A glutamate on one of the target's helices sits at the heart of this binding site, beside a hydrophobic patch of tryptophan, valine and leucine. The target is ornithine carbamoyltransferase from Enterobacteriaceae, possibly just one domain of it, and the binder is a nanobody.

Target sequence: MEIQIMDLYTLIMKAMSTTYSLGSNDCNIMALQVIDLRAGTGWEQVAKYKTIKQGIKQLKELGYISTGDIVREYSDEVTHPIDGDIWIDSENPLIMGVVFSNRLVGVNTEHNEFKLIAIPLDGKFYRVRKYNG

Starting nanobody: QLQLQESGPGLVKPSETLSLTCTVSGGSVSRIPVIWGWIRQPPGKGLEWIGHILYGRPPYYNPSLENRVTISVDTSKNQFSLKLSSVTAADTAVYYCARFNFGEDDGVSVDYRGQGTLVTVSS

A model of the two together, with the target as the first chain:
Amino acid sequence: MEIQIMDLYTLIMKAMSTTYSLGSNDCNIMALQVIDLRAGTGWEQVAKYKTIKQGIKQLKELGYISTGDIVREYSDEVTHPIDGDIWIDSENPLIMGVVFSNRLVGVNTEHNEFKLIAIPLDGKFYRVRKYNG
Amino acid sequence: QLQLQESGPGLVKPSETLSLTCTVSGGSVSRIPVIWGWIRQPPGKGLEWIGHILYGRPPYYNPSLENRVTISVDTSKNQFSLKLSSVTAADTAVYYCARFNFGEDDGVSVDYRGQGTLVTVSS
């Protein structure tokens, strides 16, 4: 058993204590970091964007439409979320958050700050499959 | 120590298919997310990006070449390849296989590159 709860806690606390910034500390980057933590991938190292348009272009060049496609590729959809599960908005796939402590680490309405908010009633939850390698 | 080595014929006849293989050592072609691909440099000209691929996903090609180019991955041999059909003298160039990363601009940057192999298109 890895100390994954401590690793998730460290990831979340760092994200929330760091200035929100597209391409370095945004909700998509946080989701990629959760994927890397559980699946042993290096997605964070590939994401090098500073604007939404640049990020979308990078995704297209990798064969994805959104970060949500990456999340779904590495995850099973779940109905009862637990810590570490990734939430994706039903209407805007660029809006996502991470379940932590019966809340969602998501973004505020100005999209410039992480906040703990209530777990949404809509959208979908995804649980990253662990790497068995 | 990641290393990339191009191999394939150095001479190709016009209208035929240029075929090159890149052998990867010190890493895995199927490691995700790692971006593999090809660039070329025609004599006396700058580098031209051909295309790249993330294993398991559709490749992304330079629009000027996309109807003639195929990039694929062979995990059993730890290789990836380039096929460029219907070649002409304009396709004469030094071809490099490469590992890419995204740059600060809207383009890609070369992380690692092979030594390059000259391919000449001639009768």

Every structure and outcome here comes from computational prediction, with no experiment to confirm it. Residues are numbered sequentially along each chain, not by an antibody scheme.

That glutamate, Glu61, meets the nanobody's His52 and Tyr60 in the CDR2 loop and Phe102 in CDR3, while CDR1 lies against target Trp43. Each variant is compared with the reference, the best design so far, beginning with the starting nanobody.

## Variant 1: Proline in CDR3

What does Glu104Pro do to the nanobody?

Result: Predicted binding is sharply reduced. Glu104 only grazes target Gln54, yet the proline variant has no reliable placement on the target. So light a contact hardly explains the loss; proline may restrict the shape of the loop.

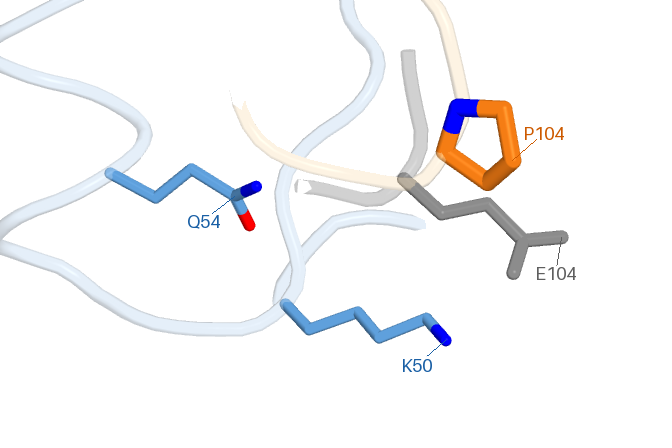
Glu104Pro near target Lys50 and Gln54, with the old side chain in gray, the new one in orange and target residues in blue. These views use one predicted model apiece and draw its polar contacts as dashes; the discussion ignores those that don't recur across predictions.

## Variant 2: An isomer and a charge reversal

How does Ile32Leu in CDR1 fare alongside Asp106Lys in CDR3?

Result: The calculation strongly disfavors the pair. In the reference, Ile32 rests on target Trp43, and Asp106 lies against target Lys57, hydrogen bonding to it through the backbone. The variant's contacts are uncertain. Two lysines could repel each other, but either swap may be responsible.

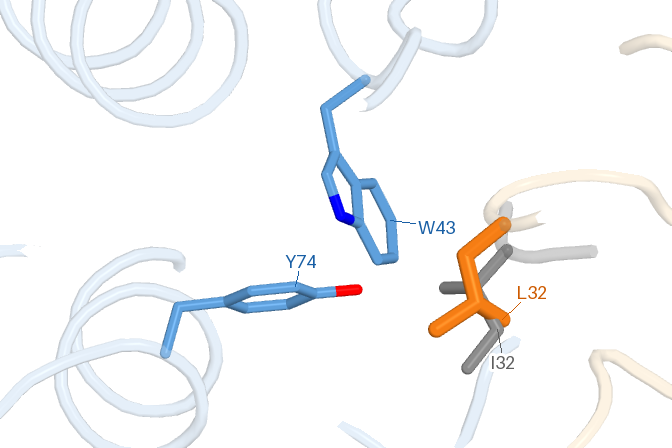
Ile32Leu beside target Trp43 and Tyr74.

## Variant 3: Small polar side chains

What follows from His52Asn in CDR2 with Asn101Asp in CDR3?

Result: Predicted binding is greatly reduced, and no trustworthy complex emerges. His52 touches target Glu61 and hydrogen bonds to its backbone, whereas Asn101 merely brushes target Gln45. The shorter asparagine might fail to reach Glu61, though the new charge at 101 could also matter.

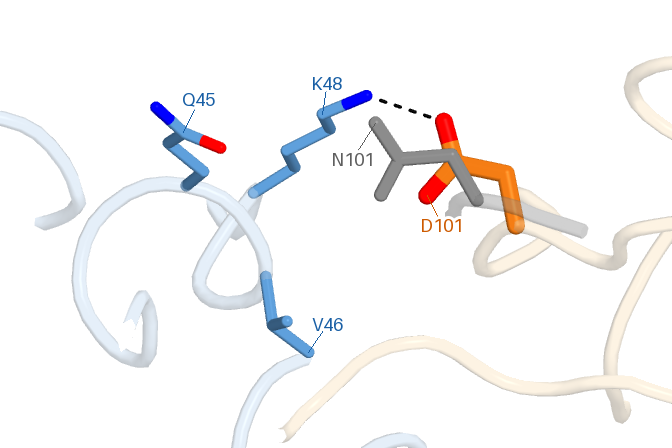
Asn101Asp with target Gln45, Val46 and Lys48.

## Variant 4: Neighboring rings

What if CDR3 takes both Phe102His and Gly103Trp?

Result: This combination is heavily disfavored. Phe102 nestles among target Val46, Lys48, Gln58, Glu61 and Leu62, while Gly103 skims Lys48 and Gln54. The variant cannot be placed with confidence. Histidine may be too polar for that niche, tryptophan too bulky next door, or both.

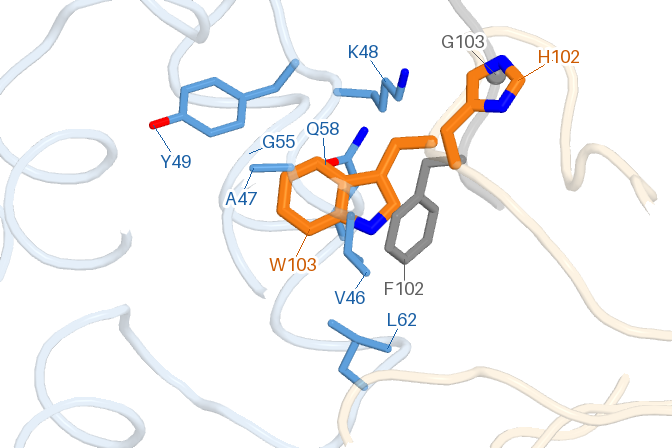
Phe102His and Gly103Trp laid onto the reference pose, among target residues including Val46, Lys48, Gln58 and Leu62.

## Variant 5: Arginine at 60

How does the calculation treat Tyr60Arg in CDR2?

Result: Predicted binding is reduced by a wide margin. Tyr60 leans on target Glu61, and although arginine could in principle pair with that acid, the variant settles into no dependable arrangement. A ring may suit this spot better than a flexible, charged chain.

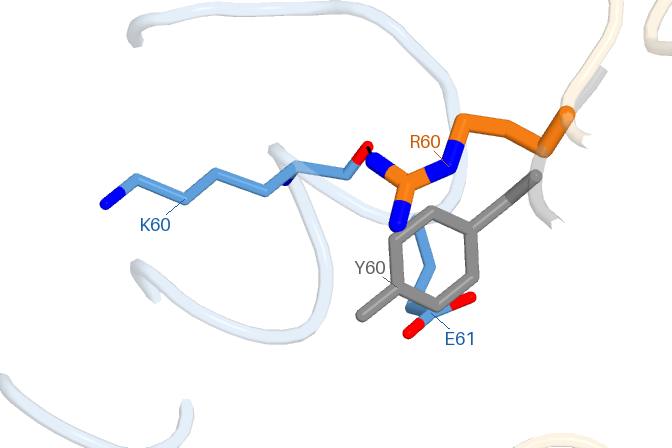
Tyr60Arg next to target Lys60 and Glu61.

## Variant 6: Phenylalanine and lysine

What comes of pairing Pro33Phe in CDR1 with Tyr60Lys in CDR2?

Result: The pair is strongly disfavored, leaving the nanobody's position unclear. Pro33 fits against target Gly42, Trp43 and Val46, where phenylalanine may be too large. Lysine also removes the ring that meets target Glu61, so the two effects cannot be separated.

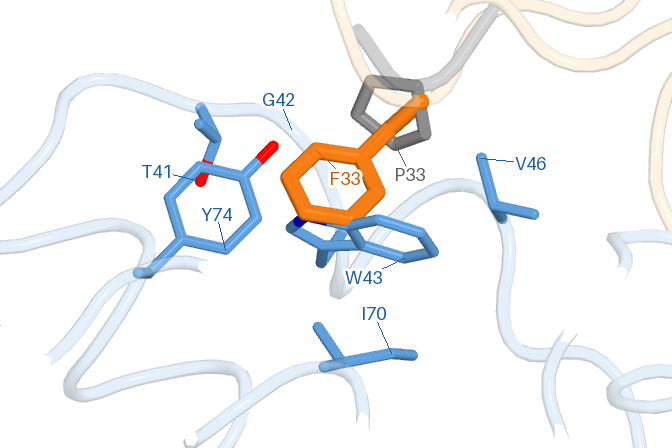
Pro33Phe laid onto the reference pose, near target residues including Gly42, Trp43 and Val46.

## Variant 7: Threonine at 103

Does Gly103Thr in CDR3 make a difference?

Result: Predicted binding is improved, and this variant becomes the reference. Glycine lightly touches target Lys48 and Gln54; threonine just as lightly touches Lys48 and Gln58. The larger change is next door, where binder Glu104 gains packing and a salt bridge with target Lys50, while binder Asp106 loses its backbone hydrogen bond to target Lys57. Threonine, being less flexible than glycine, may act by reshaping the loop.

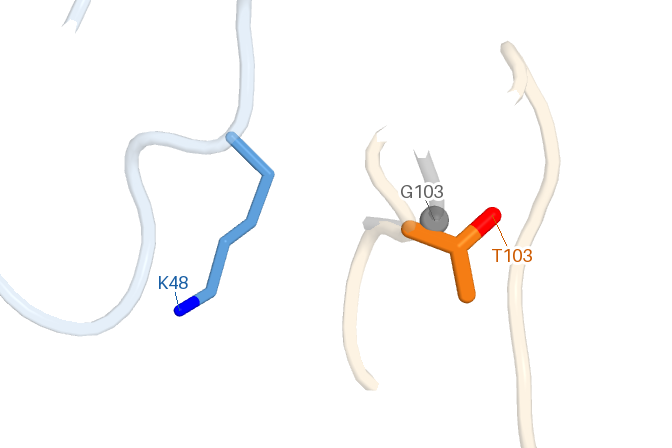
Gly103Thr beside target Lys48.

## Variant 8: One smaller, one larger

What happens when CDR3 receives Glu104Gly and Val108Tyr?

Result: The calculation favors the pair, and both swaps join Thr103 in the reference. Gly104 gives up the salt bridge to target Lys50 and a backbone hydrogen bond to Gln54, keeping only glancing contacts. Meanwhile, where Val108 scarcely reaches target Glu61, Tyr108 lies against it and forms a hydrogen bond. Tyrosine's reach and hydroxyl plausibly outweigh the losses, although neither swap is tested alone.

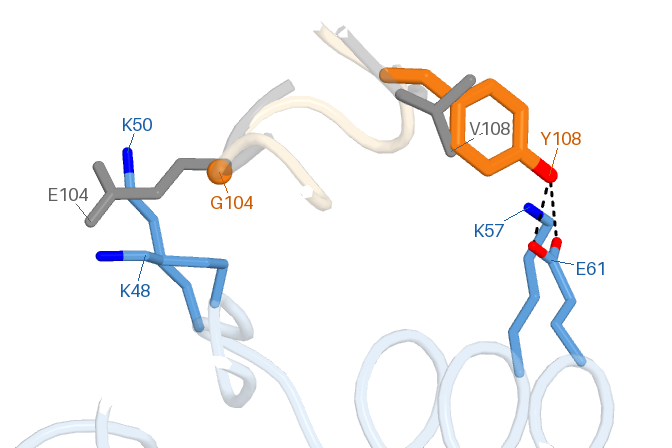
Glu104Gly and Val108Tyr with target Lys48, Lys50, Lys57 and Glu61.

## Variant 9: Trimming CDR3

Where do Phe102Val and Thr103Gly take the design?

Result: Predicted binding is steeply reduced, with no credible geometry for the complex. Valine is hydrophobic but probably too short to span target Val46, Gln58 and Leu62 as Phe102 does. Restoring glycine also undoes a favored swap, so both may contribute.

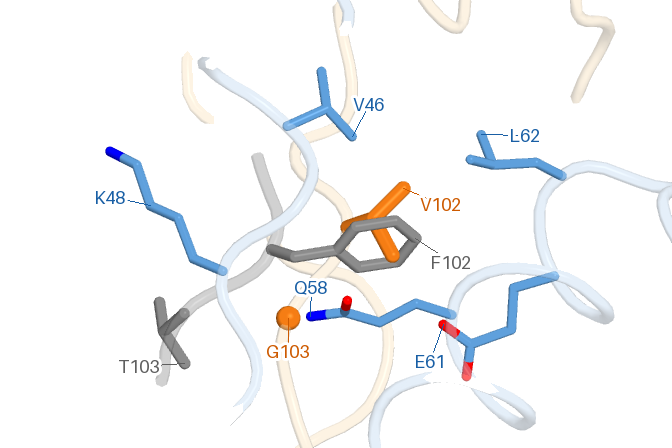
Phe102Val and Thr103Gly among target Val46, Lys48, Gln58, Glu61 and Leu62.

## Variant 10: Arginine and histidine

How do His52Arg and Tyr60His work together in CDR2?

Result: They are strongly disfavored. Both original rings rest against target Glu61, and the contacts of their replacements cannot be reliably modelled. Arginine may be too long for position 52 despite its complementary charge, and histidine may be a poor stand-in for tyrosine.

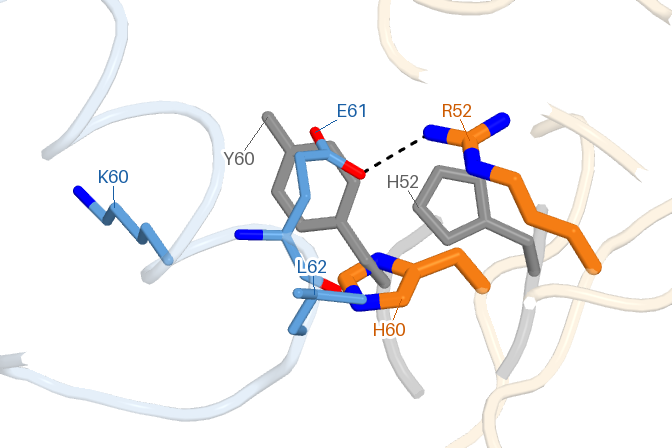
His52Arg and Tyr60His near target Lys60, Glu61 and Leu62.

## Variant 11: Tyrosine at 52

What about His52Tyr by itself?

Result: Predicted binding is greatly reduced. Tyr52 keeps histidine's contact with target Glu61 and even hydrogen bonds to it, but binder Phe102 loses its own contact with that glutamate. The larger ring may disturb the fit around Glu61, at a cost the hydrogen bond does not repay.

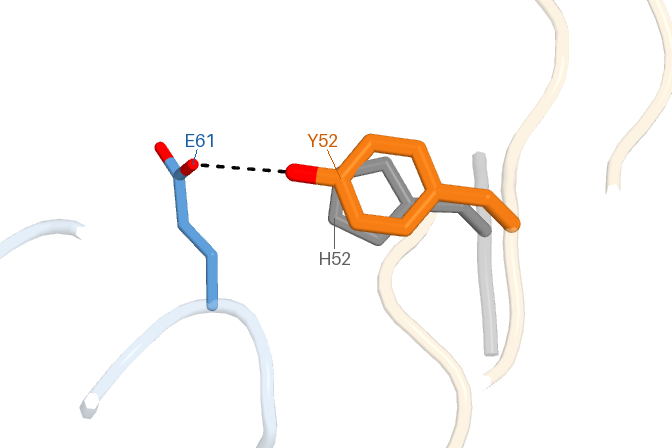
His52Tyr beside target Glu61.

## Variant 12: Alanine at 60

How does the design respond to Tyr60Ala?

Result: The swap is disfavored, though not drastically. Alanine still touches target Glu61, as tyrosine does, but binder His52 and Tyr108 no longer pack against that residue. This suggests that the ring of Tyr60 helps hold the surrounding interface together.

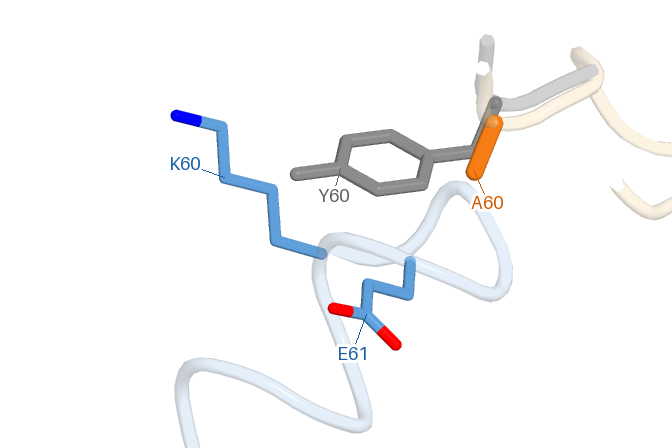
Tyr60Ala with target Lys60 and Glu61.

## Variant 13: Glycine in CDR2

What is the effect of Arg57Gly?

Result: Predicted binding is severely reduced. Arg57 hydrogen bonds to the backbone of target Gly63 and lies along Tyr64. Glycine has no side chain to reach this target loop and may also loosen CDR2, either of which could explain why the variant finds no convincing placement.

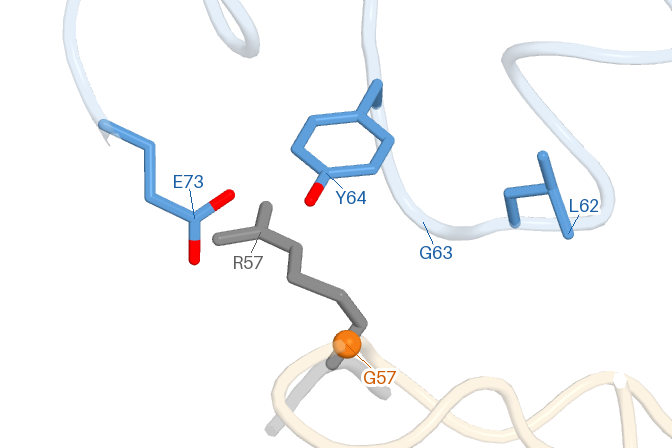
Arg57Gly laid onto the reference pose, with target Leu62, Gly63, Tyr64 and Glu73.

## Variant 14: A branch and a hydroxyl

What do Pro33Val in CDR1 and Phe102Tyr in CDR3 bring?

Result: The calculation disfavors them by a large margin. Val33 keeps proline's contacts and adds target Thr41. Tyr102 retains target Val46, Gln58 and Leu62 but trades packing against Lys48 and Glu61 for a hydrogen bond to Glu61. Elsewhere, binder Ile32, His52 and Leu54 lose their packing with target Trp43, Glu61 and Tyr64, respectively. The wider interface appears to shift, and either swap could be the cause.

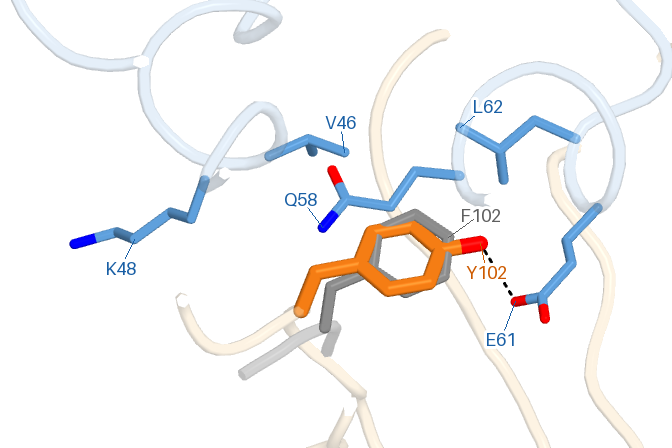
Phe102Tyr among target Val46, Lys48, Gln58, Glu61 and Leu62.

## Variant 15: Leucine and aspartate

How does CDR3 fare with Phe100Leu and Gly104Asp?

Result: Predicted binding is improved, and both swaps enter the reference. Where Gly104 only brushes the target, Asp104 sits against Lys50, forms a salt bridge with it and makes a backbone hydrogen bond to Gln54. Binder His52 also regains its hydrogen bond to the backbone of target Glu61. The charge pair is a plausible explanation, but an indirect effect of position 100 remains possible, even though neither residue there steadily touches the target.

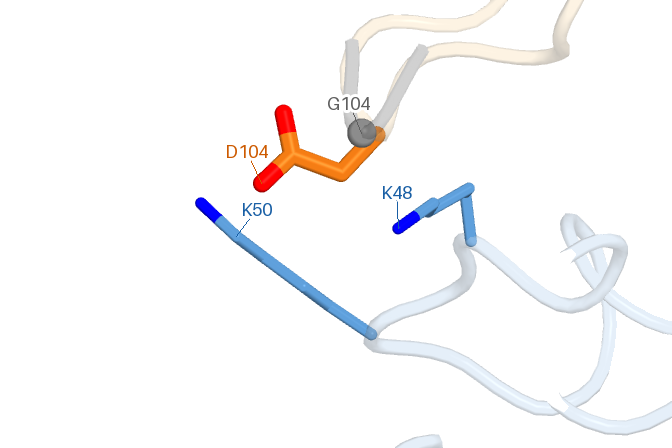
Gly104Asp near target Lys48 and Lys50.

## Variant 16: Methionine and tryptophan

What changes with Arg57Met and Pro58Trp in CDR2?

Result: Predicted binding is much reduced, and the arrangement of the complex becomes uncertain. Methionine's side chain cannot donate a hydrogen bond to target Gly63 as arginine's can. Pro58 only skims Gly63, but replacing it with bulky tryptophan could distort the loop, so the cause is unresolved.

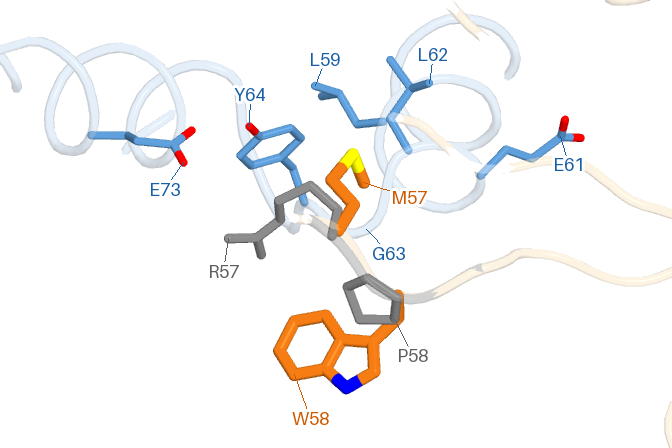
Arg57Met and Pro58Trp laid onto the reference pose, near target residues including Leu62, Gly63 and Tyr64.

## What this target wants from a binder

The best design overall is variant 15, which differs from the start by Phe100Leu, Gly103Thr, Glu104Asp and Val108Tyr. Its predicted binding is greatly improved over the start, and confidence in its modelled interface is moderate.

Final nanobody: QLQLQESGPGLVKPSETLSLTCTVSGGSVSRIPVIWGWIRQPPGKGLEWIGHILYGRPPYYNPSLENRVTISVDTSKNQFSLKLSSVTAADTAVYYCARLNFTDDDGYSVDYRGQGTLVTVSS

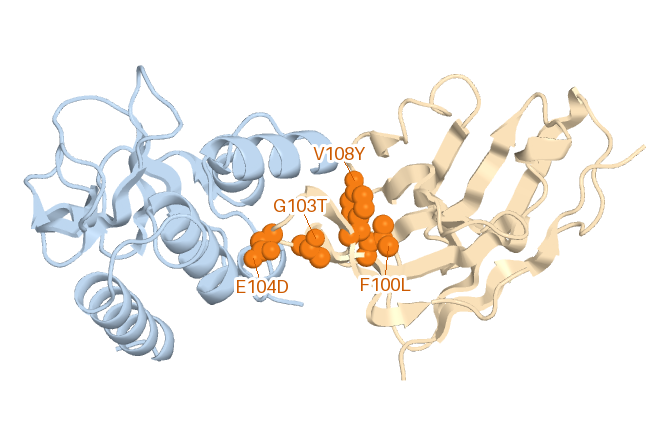
The whole final complex, with the target in pale blue, the nanobody in pale orange and side chains that differ from the start as orange spheres.

The predictions favor a set of rings around target Glu61: histidine at binder position 52, tyrosines at 60 and 108, and phenylalanine at 102, which also reaches target Val46 and Leu62. Beside them, binder Ile32, Pro33, Ile35 and Leu54 cover the hydrophobic surface around target Trp43 and Leu62, although none is probed alone. Arginine is preferred at binder position 57, where it meets the backbone of target Gly63.

In CDR3, the calculation favors threonine over glycine at 103, apparently for the shape it gives the loop. The best design also presents an acid at 104 to target Lys50, though Asp104 and Tyr108 each arrive with a companion swap and cannot take sole credit.

The predictions argue against proline at 104, glycine at 57, tyrosine at 52 and loss of the ring at 60. Every variant that replaces Phe102 is disfavored, as is every one that puts a long, positively charged chain at 52 or 60. Around Glu61, closely fitting rings appear to count for more than an opposite charge or a hydrogen bond gained at the expense of packing.